# Mutating a nanobody against a Clostridium thioredoxin

The target was a thiol-disulfide isomerase and thioredoxin from Clostridium.

Target sequence: MVKLNSLQEIEEYIKSNDISFLYFGNETCGVCTALLPKIIEILKRYPNIKMAYIEIDDVKLAMERYSIFTIPVILLYVEGKETIREARFISVNDVEEKLKRISTIYK

Starting nanobody, numbered sequentially along the chain: QVQLVESGGGLVQAGGSLRLSCAASGFTISNYLVAWYRQAPGKEREWVAAILISGGITKYADSVKGRFTISRDNAKNTVYLQMNSLKPEDTAVYYCYVLRGREYWGQGTQVTVSA

Predicted complex (target, then binder):
């Protein structure tokens, strides 16, 4: 799992991958730490989806740049375009179903 | 409100051609990946073709490569599926699909290919 530590690293990651899966959270967020292992396990099944983790307190400028007002937030970028934004009541099953469809297209 | 409306389905003899249309309203279709799926009776919905956001890159399921062509007309906010050399196995309901936060599906258009 890749950790991104700046806006430039996030932008470069989005640009260099067909499908980027960005997980925004922090270590002290109980929901974030409970959800993250489940997400990591799912992404193992979709190697063409490039996952990255952002510790939001280390990249505070990402809050404004990517409109992150709560955590955790999942952003999926497809060819540089924000395609999925999951926050609040994140359903792991709903997320995986979308990833499966997208992964099939980019194999 | 976001809508996808498929059209162009019908009955055609094997070897024939059809052109399906997916007209989008409520959003700009060229900003999103657009795909065609199909579902034959008693089978799972399966992927057929996609046009990527870049627009110059198209992808096809192996079963339709060389016979089907997906394209996009940005001025009409519409995606097309040109289906040539149709086979009875292509008989299905064809659905337009867009992922835009959530999944959007059209209502489907029936394609029936007779021997």
């Amino acid at each position: 799992m890749v950790k991104l530590n700046s806006l430039q690293e996030i932008e470069e990651y989005i640009k260099s991958n067909d499908i980027s899966f960005l997980y925004f959270g922090n270590e002290t967020c109980g929901v974030c730490t409970a959800l993250l292992p489940k997400i990591i396990e799912i992404l193992k099944r979709y190697p063409n989806i490039k996952m990255a983790y952002i510790e939001i307190d280390d990249v505070k400028l990402a809050m404004e740049r990517y409109s992150i007002f709560t955590i955790p937030v999942i952003l999926l970028y497809v060819e540089g375009k924000e395609t999925i934004r999951e926050a609040r009541f994140i359903s792991v099953n709903d997320v995986e179903e979308k990833l499966k469809r997208i992964s099939t297209i980019y194999k | 409100q976001v809508q996808l409306v498929e059209s162009g389905g019908g009955l055609v003899q094997a070897g024939g051609s059809l052109r399906l249309s997916c007209a989008a309203s409520g959003f700009t279709i060229s900003n999103y990946l657009v795909a065609w799926y199909r579902q034959a009776p008693g089978k799972e919905r399966e992927w057929v073709a996609a046009i990527l956001i870049s627009g110059g890159i198209t992808k096809y399921a192996d079963s339709v490569k060389g016979r089907f062509t997906i394209s996009r007309d940005n001025a009409k906010n519409t995606v097309y599926l040109q289906m040539n050399s149709l086979k009875p196995e292509d008989t299905a309901v064809y659905y337009c699909y867009v992922l835009r936060g959530r999944e959007y599906w059209g209502q489907g258009t029936q394609v029936t290919v007779s021997a």

All structures and outcomes here were computed, and none was confirmed by experiment.

## Step 1: L52->F

In CDR2 of the binder, L52 rested against target residues E79 and Y106. Replacing it with phenylalanine was predicted to weaken binding, so the starting design remained the baseline, the best design so far.

F52 kept both partners and reached target I105, while in CDR1 the packing on target K81 passed from binder Y32 to N31. The rigid ring may have displaced the neighbouring loop, costing more than the added contact was worth.

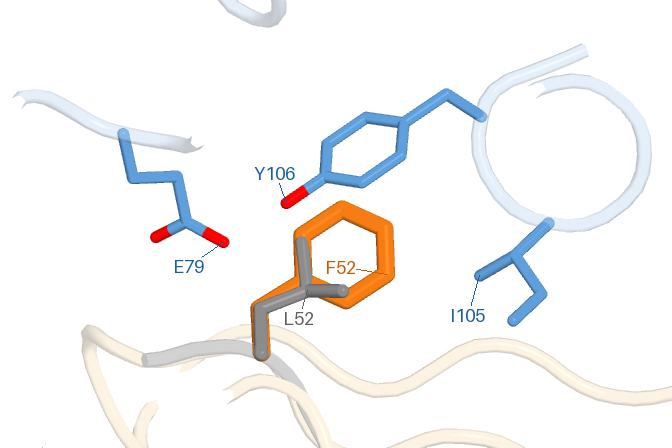
L52->F beside target E79, I105 and Y106, with the old side chain in gray, the new one in orange and the target's residues in blue. In every panel, a dashed line is a polar contact in that particular model; some don't hold up in repeat predictions, and the text doesn't count them.

## Step 2: L52->R

The same leucine, lying on target E79 and Y106, became arginine. Predicted affinity was about the same, and leucine was retained.

R52 still touched Y106 and formed salt bridges with target D18 and E79, but no longer packed on E79. The charge pairing probably just offset the lost packing and the cost of drawing charged groups out of water.

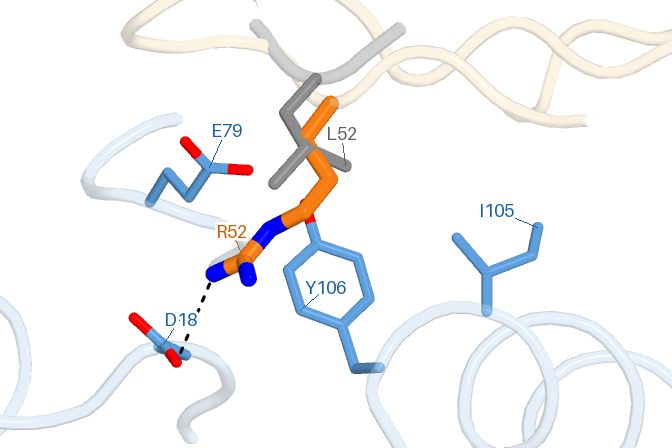
L52->R with target D18, E79, I105 and Y106.

## Step 3: Y97->D

Binder Y97, at the start of CDR3, lay against R101 on a target helix. With aspartate here, the design was expected to be a much weaker binder and was discarded.

No reliable bound arrangement emerged, so there were no new contacts to inspect. Aspartate can pair with arginine, but it may have been too short to do so here, leaving a poorly solvated charge where a broad ring had been.

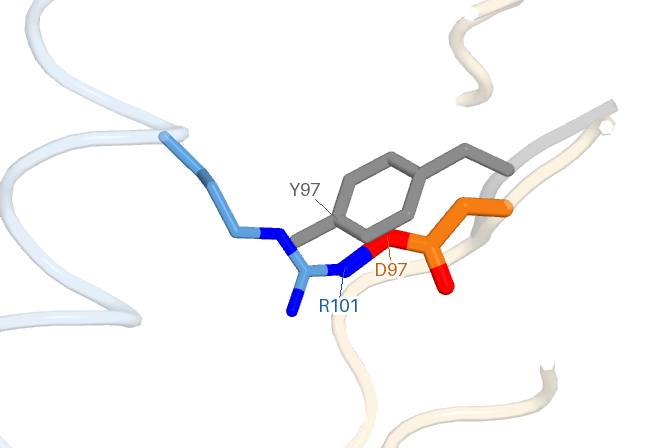
Y97->D next to target R101.

## Step 4: E103->Q

In CDR3, binder E103 packed on target K98 and R101 and made a salt bridge with R101, but also sat near the like charge of target E97. Its neutral counterpart, glutamine, left predicted binding essentially unchanged and was not adopted.

Q103 hydrogen-bonded to E97 and R101 and packed on E97 and K98, while binder K59 gained a contact with target I105. Removing a repulsion and a salt bridge together plausibly came out even.

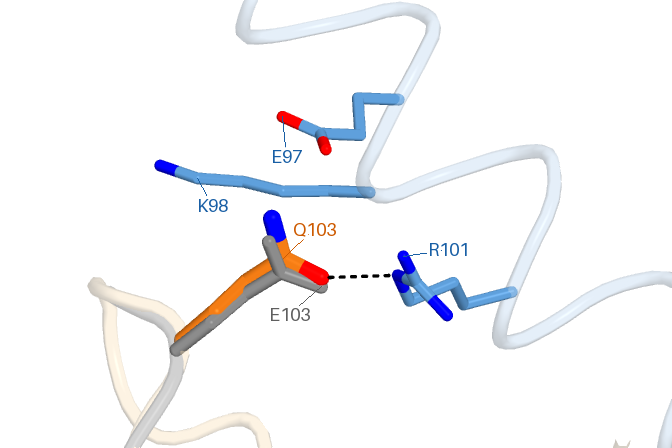
E103->Q among target E97, K98 and R101.

## Step 5: S54->K

Binder S54 in CDR2 held target E79, a loop residue, through backbone and side-chain hydrogen bonds. Lysine was predicted to strengthen binding, and this design became the baseline.

K54 preserved the backbone bond and exchanged the serine's side-chain bond for packing against E79. No salt bridge appeared, so the benefit may have come from that packing and a general attraction to the acidic surface.

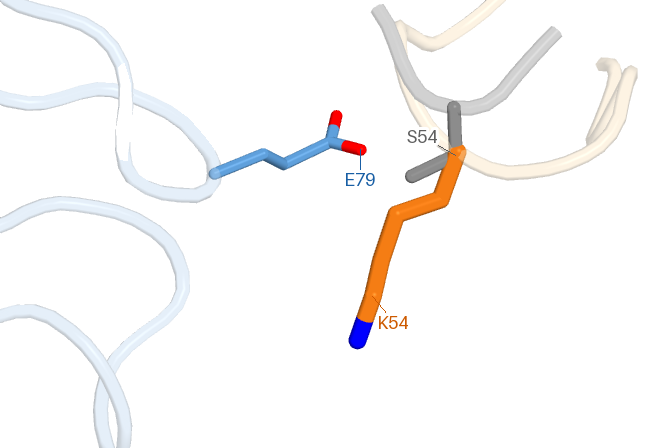
S54->K beside target E79.

## Step 6: L99->N

L99 in the binder's CDR3 nestled between T83 and I84 on a target strand and K98 and I102 on a target helix. The asparagine variant severely underperformed in silico, and leucine stayed.

The complex could not be modelled with confidence. Asparagine is close to leucine in size, but its polar amide probably found no good partners in this largely nonpolar site.

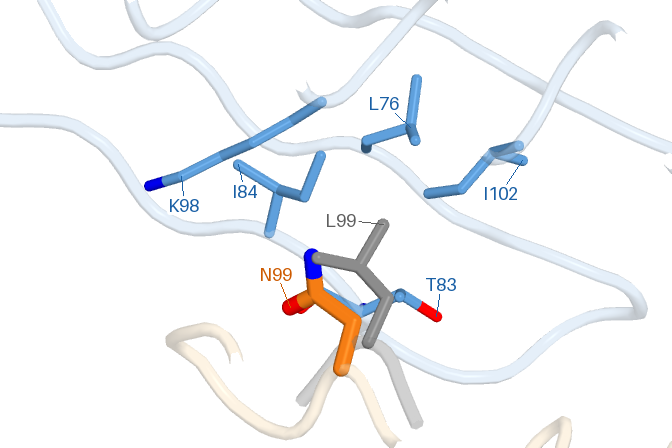
L99->N with target L76, T83, I84, K98 and I102.

## Step 7: I53->Y

Binder I53 in CDR2 packed on target V78, E79 and K81, and its backbone hydrogen-bonded to E79. Tyrosine was predicted to impair binding and was not carried forward.

Y53 touched the same residues, but the backbone bond was gone. The long aromatic side chain may have fitted this surface less well than compact, branched isoleucine.

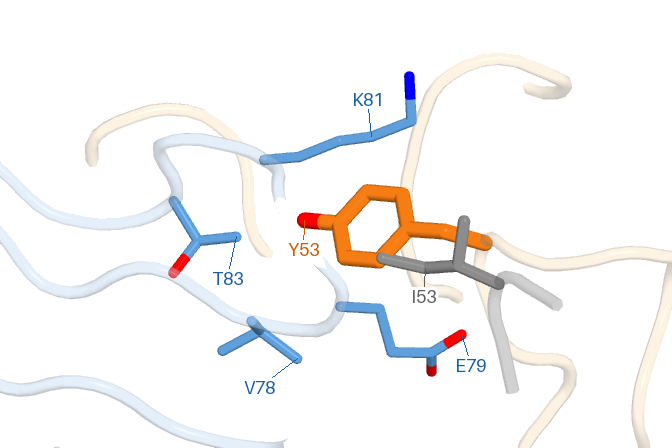
I53->Y against target V78, E79, K81 and T83.

## Step 8: L99->F

Phenylalanine next replaced binder L99, the leucine contacting target T83, I84, K98 and I102. Predicted affinity was far lower, and the baseline stood.

Once more, the binder could not be placed reliably. Phenylalanine is hydrophobic, so nonpolar character alone seemed insufficient. Together with step 6, this suggested a site that selected for leucine's size and shape as well.

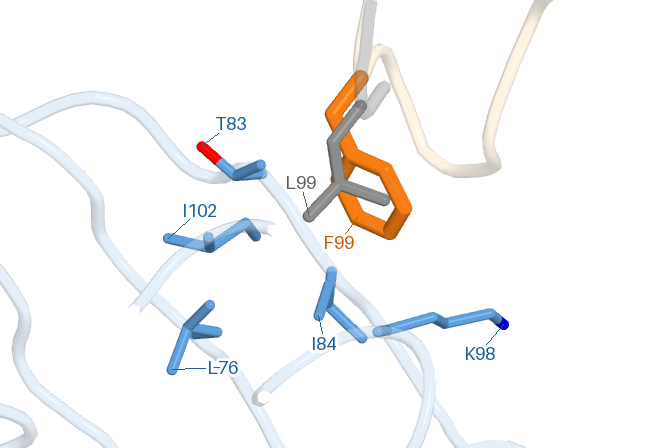
L99->F with target L76, T83, I84, K98 and I102.

## Step 9: L33->W

In CDR1, binder L33 covered I105 and Y106 near the end of the target's last helix. The tryptophan design was expected to be a weaker binder and was set aside.

W33 kept those contacts and spread onto target V78, R101 and I102. The added contacts did not explain the decline, though the large indole may have crowded an already well-filled space.

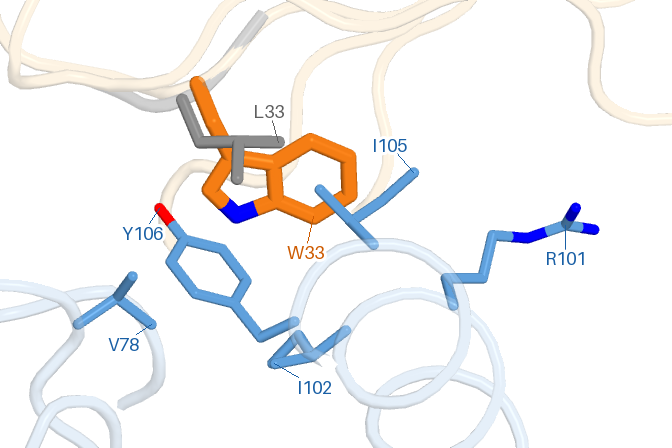
L33->W among target V78, R101, I102, I105 and Y106.

## Step 10: I57->R

Binder I57 in CDR2 had no consistent contact with the target. With arginine there, the design outperformed the baseline in silico and replaced it, carrying K54 along.

R57 made salt bridges with target D18 and E79. Arginine at position 52 had reached the same pair with no predicted gain. The likely difference was that position 57 had no existing interface packing to surrender.

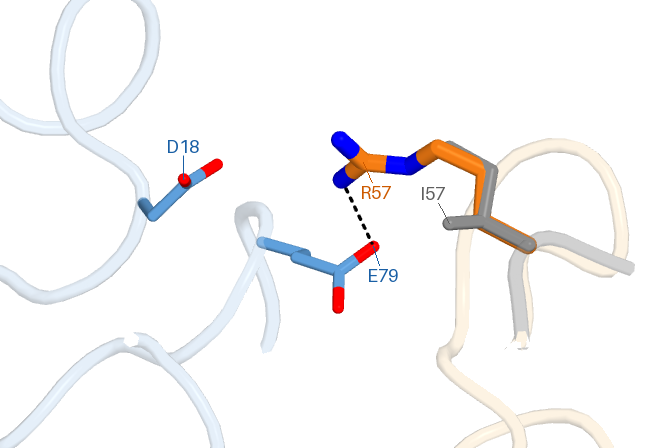
I57->R with target D18 and E79.

## Step 11: G101->H

In CDR3, the backbone of binder G101 hydrogen-bonded to the backbone of target T83 and also to target K98. Histidine was predicted to weaken binding, so glycine was kept.

H101 maintained the pairing with T83 but lost the bond to K98, and binder framework residue W47 came away from target T104. Glycine permits backbone angles that other residues resist, so adding a side chain may have strained the loop and shifted the binder.

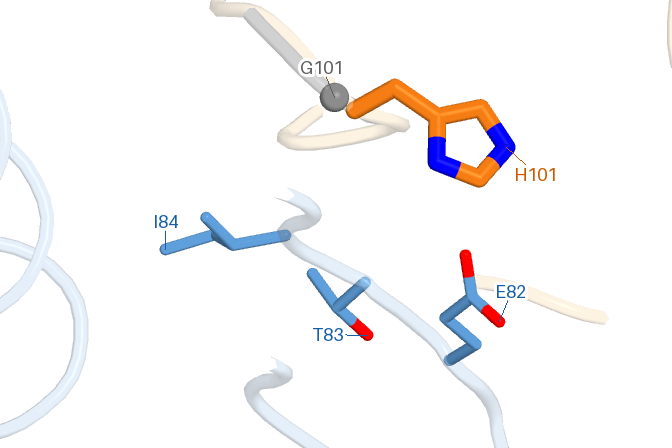
G101->H alongside target E82, T83 and I84.

## Step 12: V34->L

Binder V34 in CDR1 made no lasting contact with the target. Predicted affinity was higher with leucine, which joined K54 and R57 in the baseline.

L34 did not engage the target either, but the interface rearranged. The backbone of binder N31 hydrogen-bonded to target K81, binder Y32 packed on K81, and framework residue Y37 hydrogen-bonded to the backbone of target R101. Meanwhile, binder R57 lost its salt bridge with target D18, and binder Y97 and L99 drew away from target R101 and K98, respectively. This position usually faces the nanobody core, so leucine probably acted indirectly by resettling CDR1.

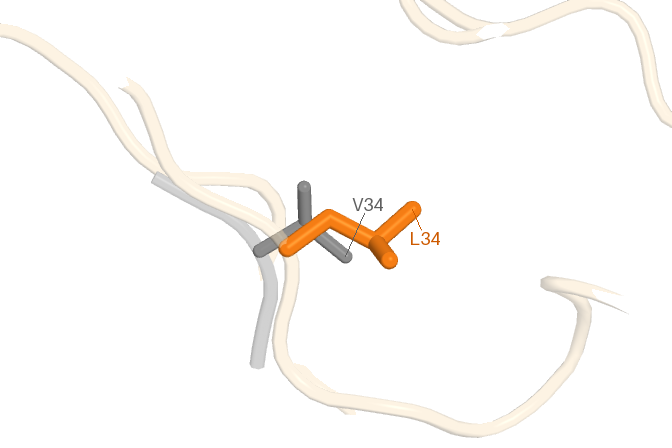
V34->L, with no target residue close enough to be drawn.

## Step 13: Y32->Q

Binder Y32 in CDR1 leaned on K81 of a target strand. Changing it to glutamine was predicted to improve binding, and the mutation entered the baseline.

Q32 hydrogen-bonded to K81. A flexible amide that could accept a bond from the lysine apparently suited this spot better than a ring lying against it.

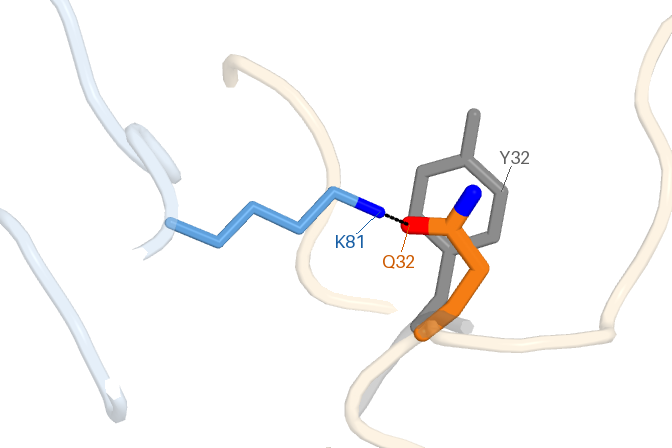
Y32->Q beside target K81.

## Step 14: K59->F

In the baseline, binder K59 of CDR2 hydrogen-bonded to the backbone of target I105 and K107, at the end of the chain. Phenylalanine was predicted to impair binding severely and was rejected.

No dependable model of the complex resulted. The end of a helix exposes carbonyl oxygens that welcome a positive hydrogen-bond donor, and a phenyl ring presumably left them unsatisfied.

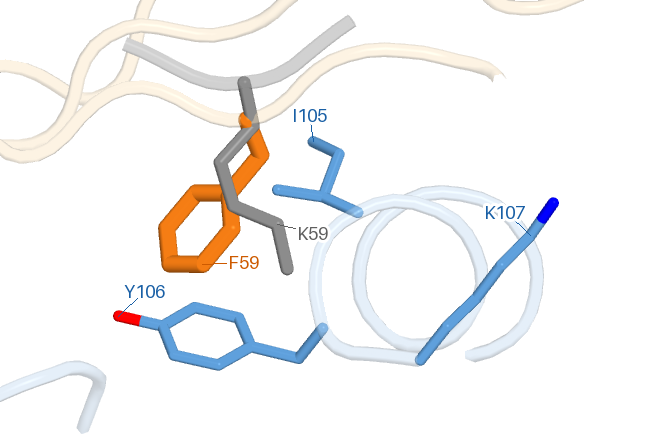
K59->F near target I105, Y106 and K107.

## Step 15: R100->S

Binder R100 in CDR3 only grazed target T83. The serine variant performed about as well as the baseline in silico, and arginine remained.

S100 also just brushed T83. Losing both length and charge with so little effect suggested that this side chain contributed little to the interface.

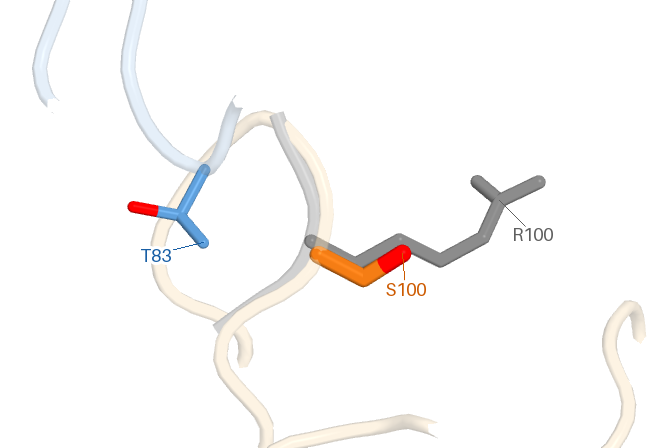
R100->S near target T83.

## Step 16: I53->Y

This mutation was now made in a baseline that had acquired R57, L34 and Q32 since step 7. Binder I53 still packed on target V78, E79 and K81, with its backbone bonded to E79. The variant was expected to be a far weaker binder and was dropped.

This time Y53 kept the backbone bond and also reached target T83, but binder Q32 lost its hydrogen bond to target K81, and binder L33 left target I105. A broken backbone bond therefore could not explain both tyrosine results. Excess bulk fitted both, and here it seemed to disturb CDR1.

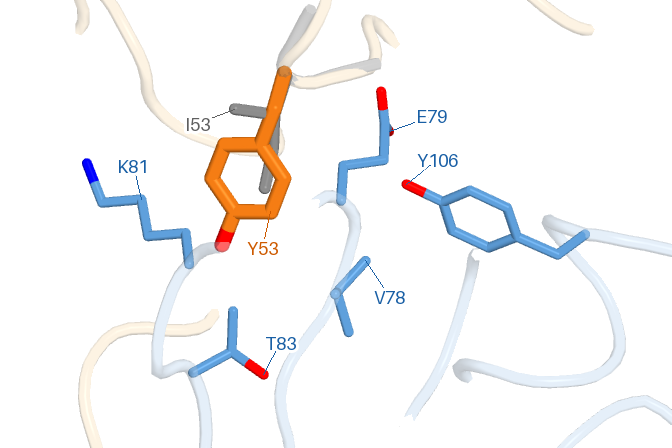
I53->Y with target V78, E79, K81, T83 and Y106.

## The final design

The best design carried Y32->Q/V34->L/S54->K/I57->R. Its predicted affinity was far higher than that of the starting nanobody, and its interface was modelled with confidence.

Final sequence: QVQLVESGGGLVQAGGSLRLSCAASGFTISNQLLAWYRQAPGKEREWVAAILIKGGRTKYADSVKGRFTISRDNAKNTVYLQMNSLKPEDTAVYYCYVLRGREYWGQGTQVTVSA

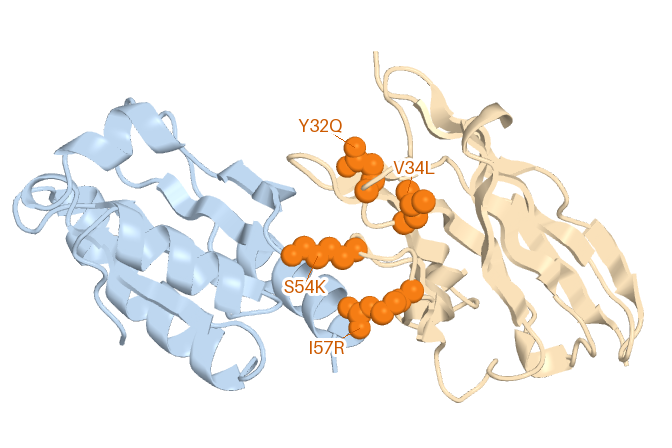
The whole final complex, with the target in pale blue, the binder in pale orange and the side chains that differ from the start as orange spheres.

## What this target wants from a binder

The predictions favored medium-sized aliphatic side chains at the centre of the interface: binder L99 on target T83, I84 and I102, L33 on target I105 and Y106, L52 on target Y106, and I53 on target V78, E79 and K81. Binder W47 and A50 also covered target I105, though neither was varied.

Around this centre, the models favored well-placed polar partners: binder Q32 for target K81, K54 for target E79, K59 for the backbone at the target's helix end, and a flexible G101 pairing with the backbone of target T83. Binder R57 helped when introduced, although its salt bridges were absent from the final model, and L34 seemed to help from behind the interface. Binder positions 100 and 103 tolerated the neutral replacements tried.

The predictions argued against larger aromatic residues at binder positions 33, 52, 53 and 99, and against histidine at 101. They also strongly disfavored asparagine at 99, aspartate in place of Y97 and phenylalanine in place of K59. Against this target, a close fit appeared to matter more than touching additional residues.